What a designed antibody needs at the acidic loop of 8-oxo-dGTP diphosphatase

The most distinctive residue of this site is a leucine in a loop, a greasy side chain with an acidic neighbor on each side. The target is 8-oxo-dGTP diphosphatase from Alphaproteobacteria, an enzyme that removes oxidized dGTP before it can be built into DNA. The binder is an antibody Fv, one heavy-chain and one light-chain variable domain. Every structure and every binding effect described here was computed; none was measured in a laboratory.

Target sequence: MVQKQIAAGIILHAGKILIGQRKKGKDLEFLWELPGGKLEQGETLQDCLKRELMEEMGLEVKVGSLFMQKAYDYDFGSFVINAFFAETKSFDIPKICEHEQVLWVYPKELLKYEFSPADVPIIKAYINSLEA
Starting design: VH: DVQLQESGPSLVKPSQTLSLTCSVTGDSVRKGIWSWIRKFPGNRLEYMGYVASDGTTEYNPSLKSRISITRDTSKNQYYLDLNSVTTEDTATYYCANYGLRYWGQGTLVTVSA VL: DIVLTQSPATLSVTPGNSVSLSCRASQSVYTGLHWYQQKSHESPRLLIKAADLRMSGIPSRFSGSGSGTDFTLSINSVETEDFGMYFCQQSWDNPYTFGGGTKLEIK

The two are predicted to dock like this:
């Protein structure tokens, strides 16, 4: 079975995390997600995250450690979300190409947003890690 | 404005399958996540599960062996099938969106011999 | 399953007075706790999302507070239209669960 690899970012600045709202017309439109994208041939997952954030938002990040890996298996295919910590130098988002909008939110505000089901376990794990 | 409407039988015999339809207007079943909830006599509410546009379903573990939630995007409808019902499945059944902001009017289903 | 315990089961109040309804979770749900109103023969109406976010169209006399395991719905200056059932619901863990409800009735 071929598993698609997705790189996603827990993107942090000044205590806030960046989340993106899915565009109108896409599957799960208007639900929230961690920014990222699909791995392409010839790159690492960290390179994938850097590339996707630059393409989607013009955002330069320093990619940190892998936070969580979550596999999903369906009859039509399977994929793995690889969530990395990442940091930016500022709150500036030069462009928004793939999302309806993006927001910097404090972790305590995350549960006010409805996330795509695939992102929920990662969001929950992140919130839980801060309350230890 | 999003509106949901349940339809189906009001009486089902024990051991049969309870089948309900939710018709959605003002939004697309293809793109969202759609839920079923029921309210038993005595004001106890139970979340039954959802179906999402990516094929994902999540069911209440207490119902997992008996429940199926499916959709028909061409009709903009989604469905509840609950197998092997007993009188304990007598309840008012609601369809609702994922965030439980928009609810149908509810339909009372009685399970009786 | 996360059990939500609502108290009191019934609350009798004279219109104009203020009340507080309690919801306690068997384990932390962080801020993933929501409040609904249901009047006789009506569908539930979402009042408060994520502990303290009042939904659009809900009167400002309704407010929510709490996090973790202890949550409160407050109604300042209860009006006759407020009588009915109130339910809390958690969305932190599967299955999502509801509290047993508090009936708000005229004294």
């Amino acid at each position: 079975m071929v598993q698609k690899q997705i790189a996603a970012g827990i993107i942090l600045h000044a205590g806030k995390i960046l989340i993106g709202q899915r565009k109108k017309g896409k599957d799960l439109e208007f639900l929230w997600e961690l920014p990222g994208g699909k791995l392409e041939q010839g790159e690492t997952l960290q390179d994938c995250l850097k590339r996707e954030l630059m393409e989607e938002m013009g955002l330069e990040v320093k990619v940190g450690s892998l936070f969580m890996q979550k596999a999903y298996d369906y009859d039509f295919g399977s994929f793995v979300i690889n969530a990395f910590f990442a940091e930016t130098k500022s709150f500036d988002i030069p462009k928004i190409c793939e999302h309806e909008q993006v927001l910097w939110v404090y972790p305590k505000e995350l549960l006010k947003y409805e996330f795509s089901p695939a992102d929920v376990p990662i969001i929950k794990a992140y919130i839980n890690s801060l309350e230890a | 404005d999003v509106q949901l409407q349940e339809s189906g039988p009001s009486l089902v015999k024990p051991s049969q399958t309870l089948s309900l339809t939710c018709s959605v207007t003002g939004d697309s079943v293809r793109k969202g996540i759609w839920s079923w909830i029921r309210k038993f006599p005595g004001n106890r509410l139970e979340y039954m599960g959802y179906v999402a546009s990516d094929g994902t379903t999540e069911y209440n573990p207490s119902l997992k062996s008996r429940i199926s939630i499916t959709r028909d995007t061409s009709k903009n409808q989604y469905y509840l099938d609950l197998n092997s019902v007993t009188t304990e499945d007598t309840a008012t059944y609601y369809c609702a969106n994922y965030g439980l902001r928009y609810w149908g009017q509810g339909t009372l289903v009685t399970v009786s011999a | 399953d996360i059990v939500l315990t609502q108290s009191p089961a019934t609350l009798s109040v004279t219109p104009g007075n203020s009340v507080s309804l309690s919801c306690r979770a068997s384990q932390s749900v962080y801020t993933g706790l929501h409040w609904y109103q249901q009047k006789s023969h009506e569908s539930p109406r979402l009042l408060i999302k994520a502990a303290d976010l009042r939904m659009s169209g809900i009167p400002s006399r309704f407010s929510g507070s709490g996090s973790g395991t202890d949550f409160t719905l407050s109604i300042n200056s209860v009006e006759t239209e407020d009588f009915g059932m109130y339910f809390c619901q958690q969305s932190w863990d599967n299955p999502y669960t509801f509290g047993g409800g508090t009936k708000l009735e005229i004294k």

Residues are numbered sequentially along each chain. The leucine is L28, between D27 and E29. In the starting model the heavy chain covered this loop: I33 packed on the target's L28, L31 and P117, while K31 paired with E29. The light chain covered a helical surface rich in lysines. There Y30 packed on I127, N128 and E131 and hydrogen-bonded to N128, D52 formed a salt bridge with K112, and W92 packed on L111, K124 and I127. Light-chain K49 reached the acidic E114. Each step below changed the running best, meaning the best design so far.

Step 1. The substitution was heavy-chain T56I, in CDR-H2. It is predicted to bind better than the starting design, and it became the running best. T56 had packed on the target's Y74 and hydrogen-bonded to it. I56 gave up that hydrogen bond and packed instead on Y72, P117 and A118. Nearby, heavy-chain K31 gained packing on G25, while S53 lost its hydrogen bond to the backbone of L28. A likely reason for the gain is that a larger, nonpolar side chain suits this largely nonpolar patch.

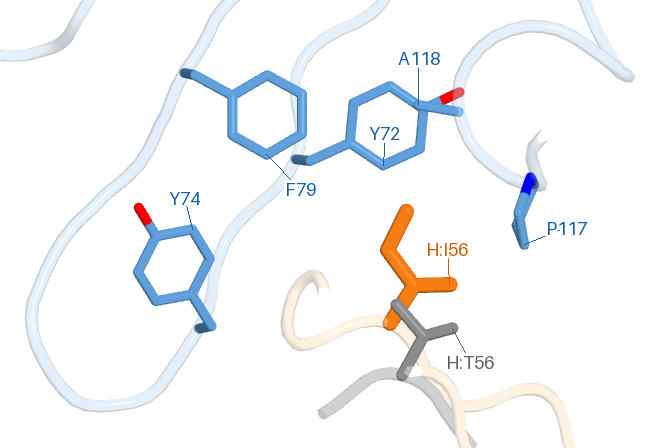
Close-up of heavy-chain T56I near target residues Y72, Y74, F79, P117 and A118, with the old side chain in gray, the new one in orange and the target in blue. Here and below, any dashes link polar atoms that lie close in one sampled model; a bond that most other predictions lack is treated as absent in the text.

Step 2. Next came heavy-chain G32K, in CDR-H1. The modelled interface improved again, and the substitution was carried forward. G32 has no side chain and had made only slight contact with the target's L28. K32 packed on E29 and formed a salt bridge with it. In exchange, light-chain S91 lost a backbone hydrogen bond to K124. The gain probably reflects charge: a lysine placed beside an acidic loop meets an opposite partner.

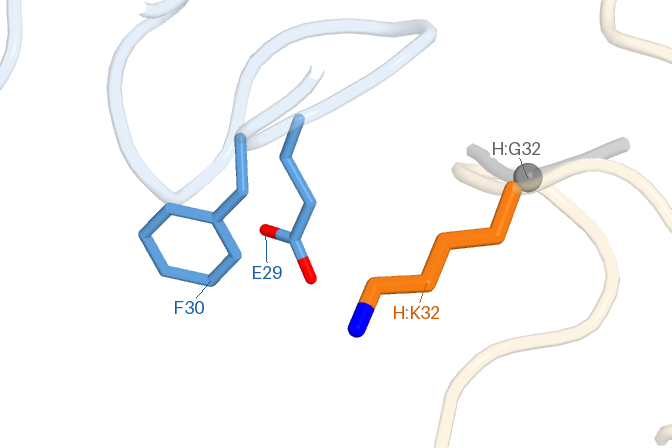
Close-up of heavy-chain G32K near target residues E29 and F30.

Step 3. Heavy-chain D54E, in CDR-H2, lengthened an acidic side chain by one carbon. Predicted affinity stayed about the same, so the running best was kept. D54 had packed on the target's F76 but also lay near D27, a like charge. E54 moved away from both and made only glancing contact with Y74 and D75. Since the charge was unchanged and neither side chain found a strong partner, a neutral result seems reasonable.

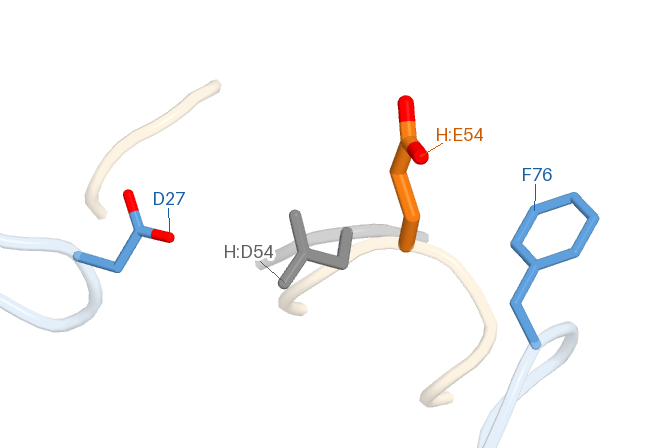
Close-up of heavy-chain D54E near target residues D27 and F76.

Step 4. Heavy-chain I33F, in CDR-H1, put an aromatic ring in place of a branched aliphatic side chain. It is predicted to bind far worse, and it was dropped. I33 packed on the target's L28, L31 and P117, at the heart of the heavy-chain contact. The model could not place the F33 variant reliably, so its new contacts cannot be read. Both side chains are nonpolar, which suggests that size or shape, not greasiness, was the problem.

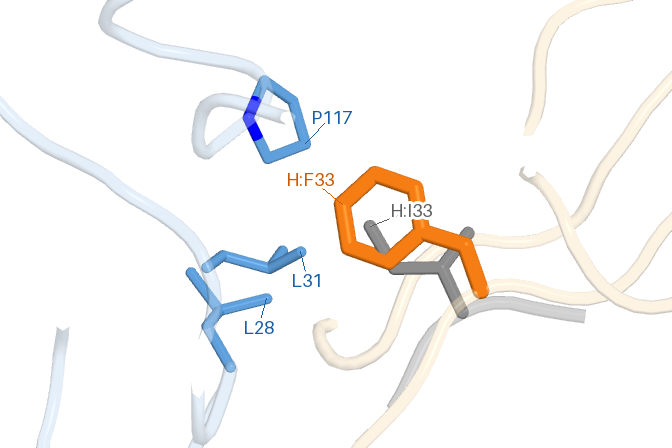
Close-up of heavy-chain I33F near target residues L28, L31 and P117.

Step 5. On the light chain, Y30W in CDR-L1 exchanged one aromatic residue for a larger one. The substitution is predicted to impair binding, and the running best stood. Y30 packed on the target's I127 and E131 and hydrogen-bonded to N128. W30 kept the packing and added L111, and light-chain W92 newly packed on N128, but the hydrogen bond from position 30 was gone. Its loss may outweigh the extra packing.

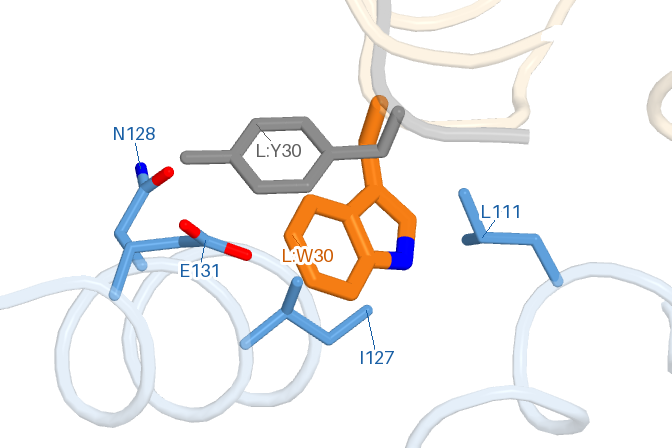
Close-up of light-chain Y30W near target residues L111, I127, N128 and E131.

Step 6. Light-chain K49Y changed a framework residue that touches the target. The modelled interface deteriorated sharply, and the substitution was not kept. K49 had packed on the target's E114 and formed a salt bridge with it. Y49 had no dependable position in the model. Tyrosine carries no positive charge to offer the glutamate, which may account for much of the loss.

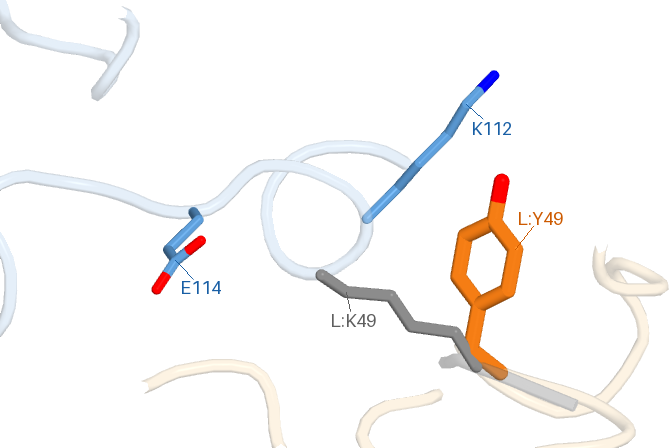
Close-up of light-chain K49Y near target residues K112 and E114.

Step 7. With heavy-chain K31S, in CDR-H1, a long charged side chain became a short polar one. Binding is predicted to be about the same, so the running best did not change. K31 had packed on the target's G25 and E29, and its backbone hydrogen-bonded with the backbone of L28 and E29. S31 kept those backbone bonds and the packing on E29, lost G25, and gained a hydrogen bond to E29. The retained backbone pairing may explain why the lysine side chain could be spared.

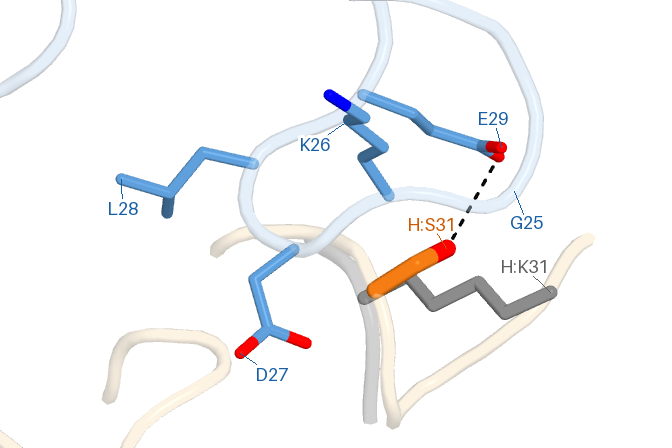
Close-up of heavy-chain K31S near target residues G25, K26, D27, L28 and E29.

Step 8. Light-chain T31R, in CDR-L1, introduced a long, positively charged side chain. Predicted affinity decreased greatly, and the design was set aside. T31 had made only slight contact with the target's K108 and L111. R31 packed on K108, which put two positive charges together. Repulsion between them is a plausible cause.

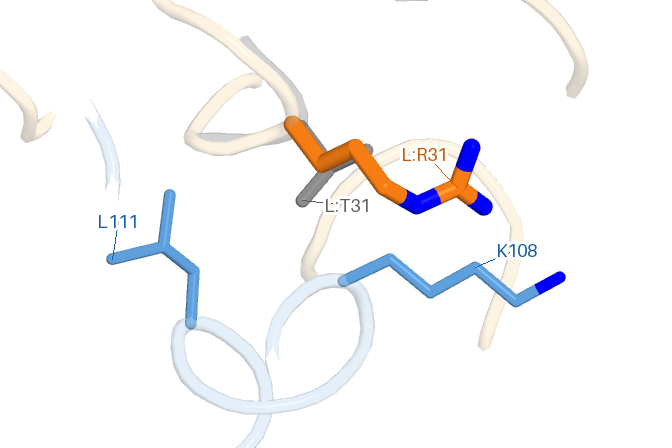
Close-up of light-chain T31R near target residues K108 and L111.

Step 9. Two heavy-chain substitutions were made together, K31L in CDR-H1 and I56T in CDR-H2, the second restoring the starting residue. The pair is predicted to bind about as well as the running best, which was retained. L31 kept the packing on the target's G25 and E29 and the backbone hydrogen bonds with L28 and E29. I56 had packed on Y74 and F76 in the running best, whereas T56 held no lasting contact. The two effects may have offset each other, or each may have been small; the pair cannot say which.

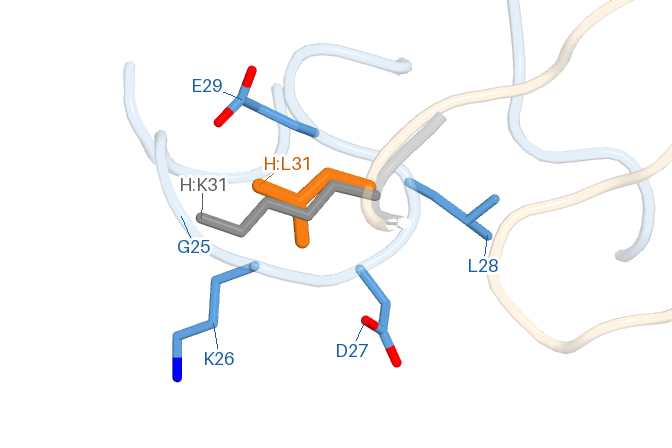
Close-up of heavy-chain K31L near target residues G25, K26, D27, L28 and E29.

Step 10. Light-chain G32Y, in CDR-L1, put a large aromatic side chain where there had been none. It is predicted to bind far worse, and G32 stayed. The glycine had only grazed the target's L111, and the model gave no reliable placement for Y32. The likeliest reason is bulk, with too little room here for a tyrosine.

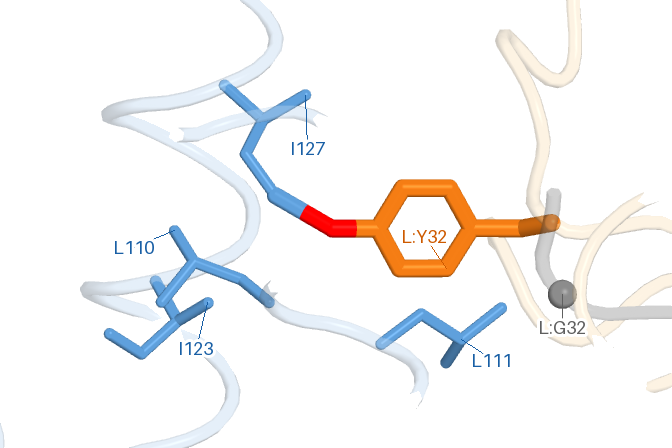
Close-up of light-chain G32Y near target residues L110, L111, I123 and I127.

Step 11. The light chain then took Y30T in CDR-L1 and A50D in CDR-L2 at once. Together they are predicted to impair binding severely, and neither was carried forward. Y30 had packed on the target's I127 and E131 and hydrogen-bonded to N128, while A50 had packed on K112. Neither T30 nor D50 could be placed with any certainty. Threonine has no aromatic ring to replace the tyrosine's packing, which may be part of the cause, but the pair does not divide the blame.

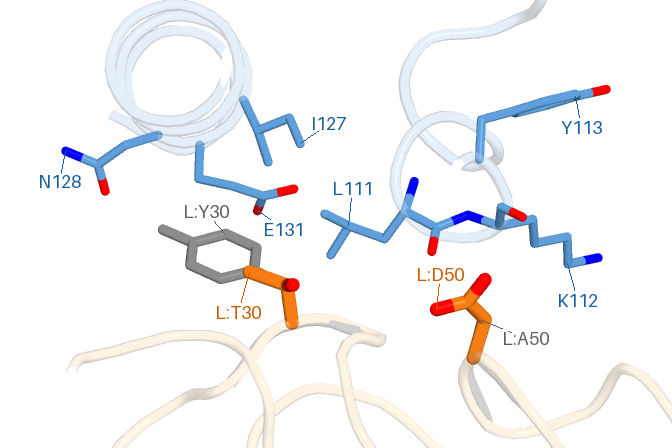
Close-up of light-chain Y30T and A50D, laid onto the earlier design's pose, near target residues L111, K112, Y113, I127, N128 and E131.

Step 12. Light-chain A50E tested position 50 alone. The modelled interface again deteriorated greatly, and A50 was kept. The alanine packs on the target's K112, so an acidic side chain might look attractive on charge alone, yet E50 had no trustworthy pose. The contacts do not settle why; one possibility is that the longer side chain does not fit.

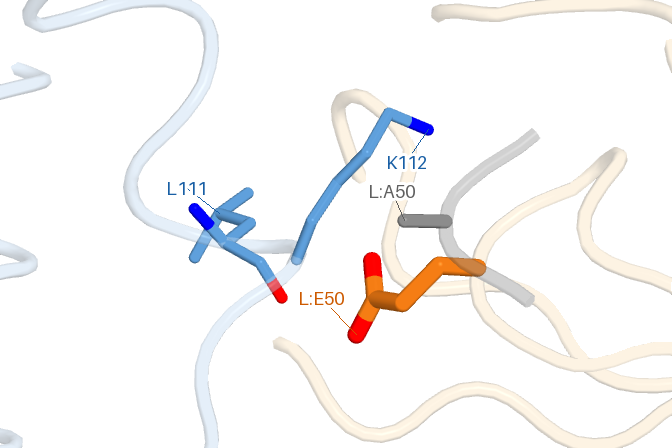
Close-up of light-chain A50E near target residues L111 and K112.

Step 13. Light-chain Y30F in CDR-L1 was combined with D52E in CDR-L2. The pair is predicted to bind worse, so the running best remained. F30 kept the packing on the target's I127 and E131 but lost the hydrogen bond to N128. E52 preserved the salt bridge with K112 and also packed on it. Elsewhere, heavy-chain D54 lost its packing on F76, and light-chain L53 lost its packing on K112. The missing tyrosine hydroxyl is a reasonable suspect, though D52E may have contributed.

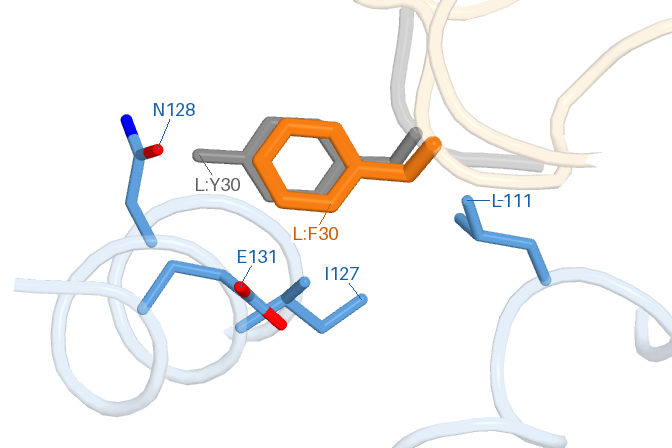
Close-up of light-chain Y30F near target residues L111, I127, N128 and E131.

Step 14. Heavy-chain K31N, in CDR-H1, was paired with light-chain S91D, in CDR-L3. Predicted affinity increased, and both substitutions entered the running best. The side chain of N31 hydrogen-bonded to the backbone of the target's G25 and packed on K26, D27 and E29, while the backbone bonds with L28 and E29 persisted. S91 had held no stable contact; D91 made a backbone hydrogen bond to K124. Light-chain K49 lost its packing on E114. An acidic residue near K124 may help through charge, but the gain cannot be assigned to either substitution.

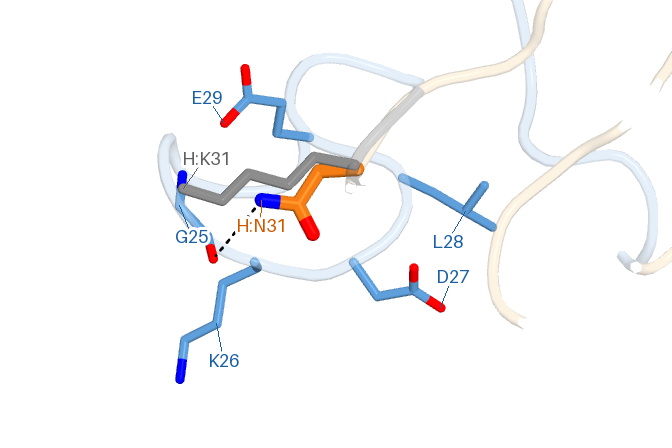
Close-up of heavy-chain K31N near target residues G25, K26, D27, L28 and E29.

Step 15. Heavy-chain Y50I, in CDR-H2, traded an aromatic ring for a smaller aliphatic side chain. No real change in binding is predicted, and the running best was left as it was. Y50 packed on the target's P117, and I50 had no steady contact. That single packing contact probably contributes little.

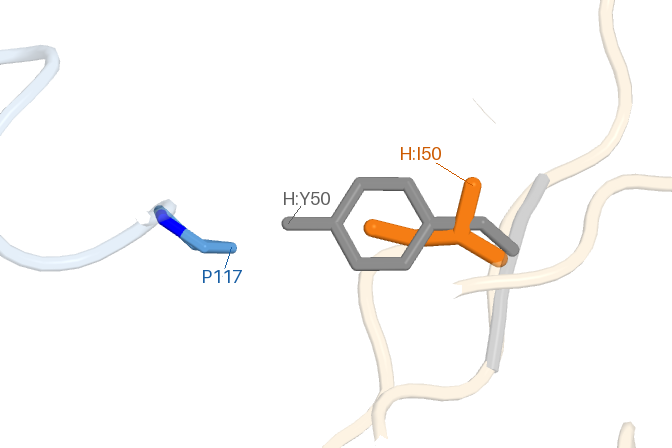
Close-up of heavy-chain Y50I near target residue P117.

Step 16. Light-chain Y30F and T31Y, neighbors in CDR-L1, were changed together. The result is predicted to bind far worse, and both were rejected. F30 kept its packing on the target's I127, N128 and E131 but lost the hydrogen bond to N128. Y31 gained many contacts: its side chain hydrogen-bonded to the backbone across P107 to L111 and packed on K108, E109, L111 and I127. These contacts do not explain so large a drop, and the lost hydrogen bond is at most part of it.

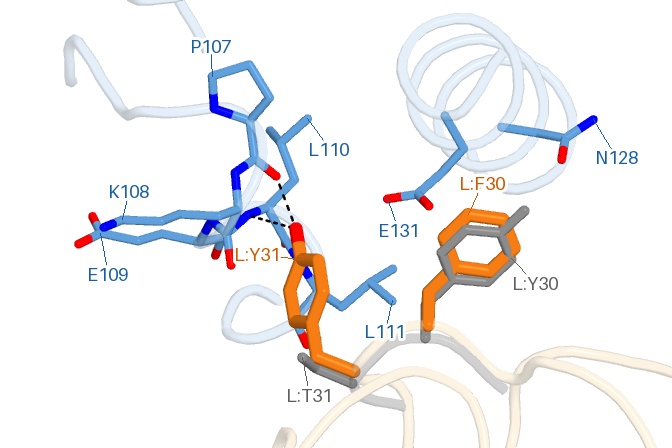
Close-up of light-chain T31Y and Y30F near target residues P107, K108, E109, L110, L111, N128 and E131.

The overall best was the design from step 14, which carries heavy-chain T56I, G32K and K31N and light-chain S91D. It is predicted to bind far better than the starting design, and its modelled interface is confident.

Final design: VH: DVQLQESGPSLVKPSQTLSLTCSVTGDSVRNKIWSWIRKFPGNRLEYMGYVASDGITEYNPSLKSRISITRDTSKNQYYLDLNSVTTEDTATYYCANYGLRYWGQGTLVTVSA VL: DIVLTQSPATLSVTPGNSVSLSCRASQSVYTGLHWYQQKSHESPRLLIKAADLRMSGIPSRFSGSGSGTDFTLSINSVETEDFGMYFCQQDWDNPYTFGGGTKLEIK

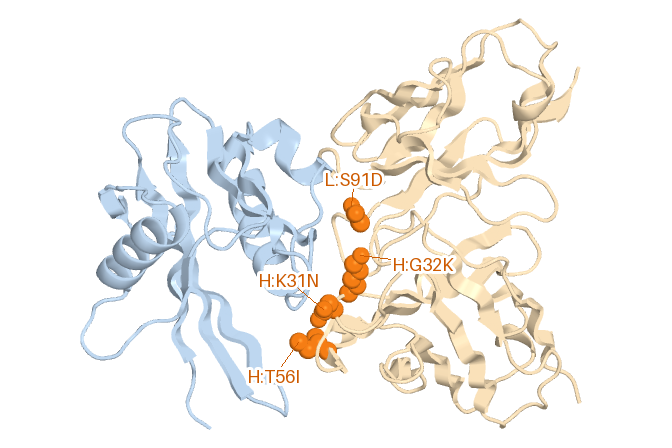
The whole final complex, with the target in pale blue, the binder in pale orange and the side chains that differ from the start shown as orange spheres.

What this target wants from a binder, as far as the predictions go, is a heavy chain that fits the acidic loop and a light chain that fits the lysine-rich helices. On the heavy chain, they favor isoleucine at 33, against L28, L31 and P117, and disfavor phenylalanine there. They favor lysine at 32, facing E29. Position 31 looks tolerant as long as its backbone pairs with L28 and E29: serine was neutral, and asparagine came with a gain it shares with S91D. Isoleucine at 56 helped when introduced, but reverting it alongside K31L cost nothing overall, so its value is less certain. Positions 50 and 54 tolerated the changes tried.

The light chain appears less forgiving. The predictions favor tyrosine at 30, which both packs and hydrogen-bonds to N128; every replacement lost out, though only tryptophan was tried alone. They favor a positive charge at 49 for E114, and small residues at 50, 32 and 31, with the evidence at 31 clearest against arginine beside K108. An acidic residue at 52 pairs with K112 in the models, but its own contribution was never isolated. W92 packs on L111, K124 and I127 and was never varied, so its importance rests on contacts alone. The main things to avoid are bulk in the tight light-chain positions, positive charge beside K108, and the assumption that more contacts mean stronger predicted binding.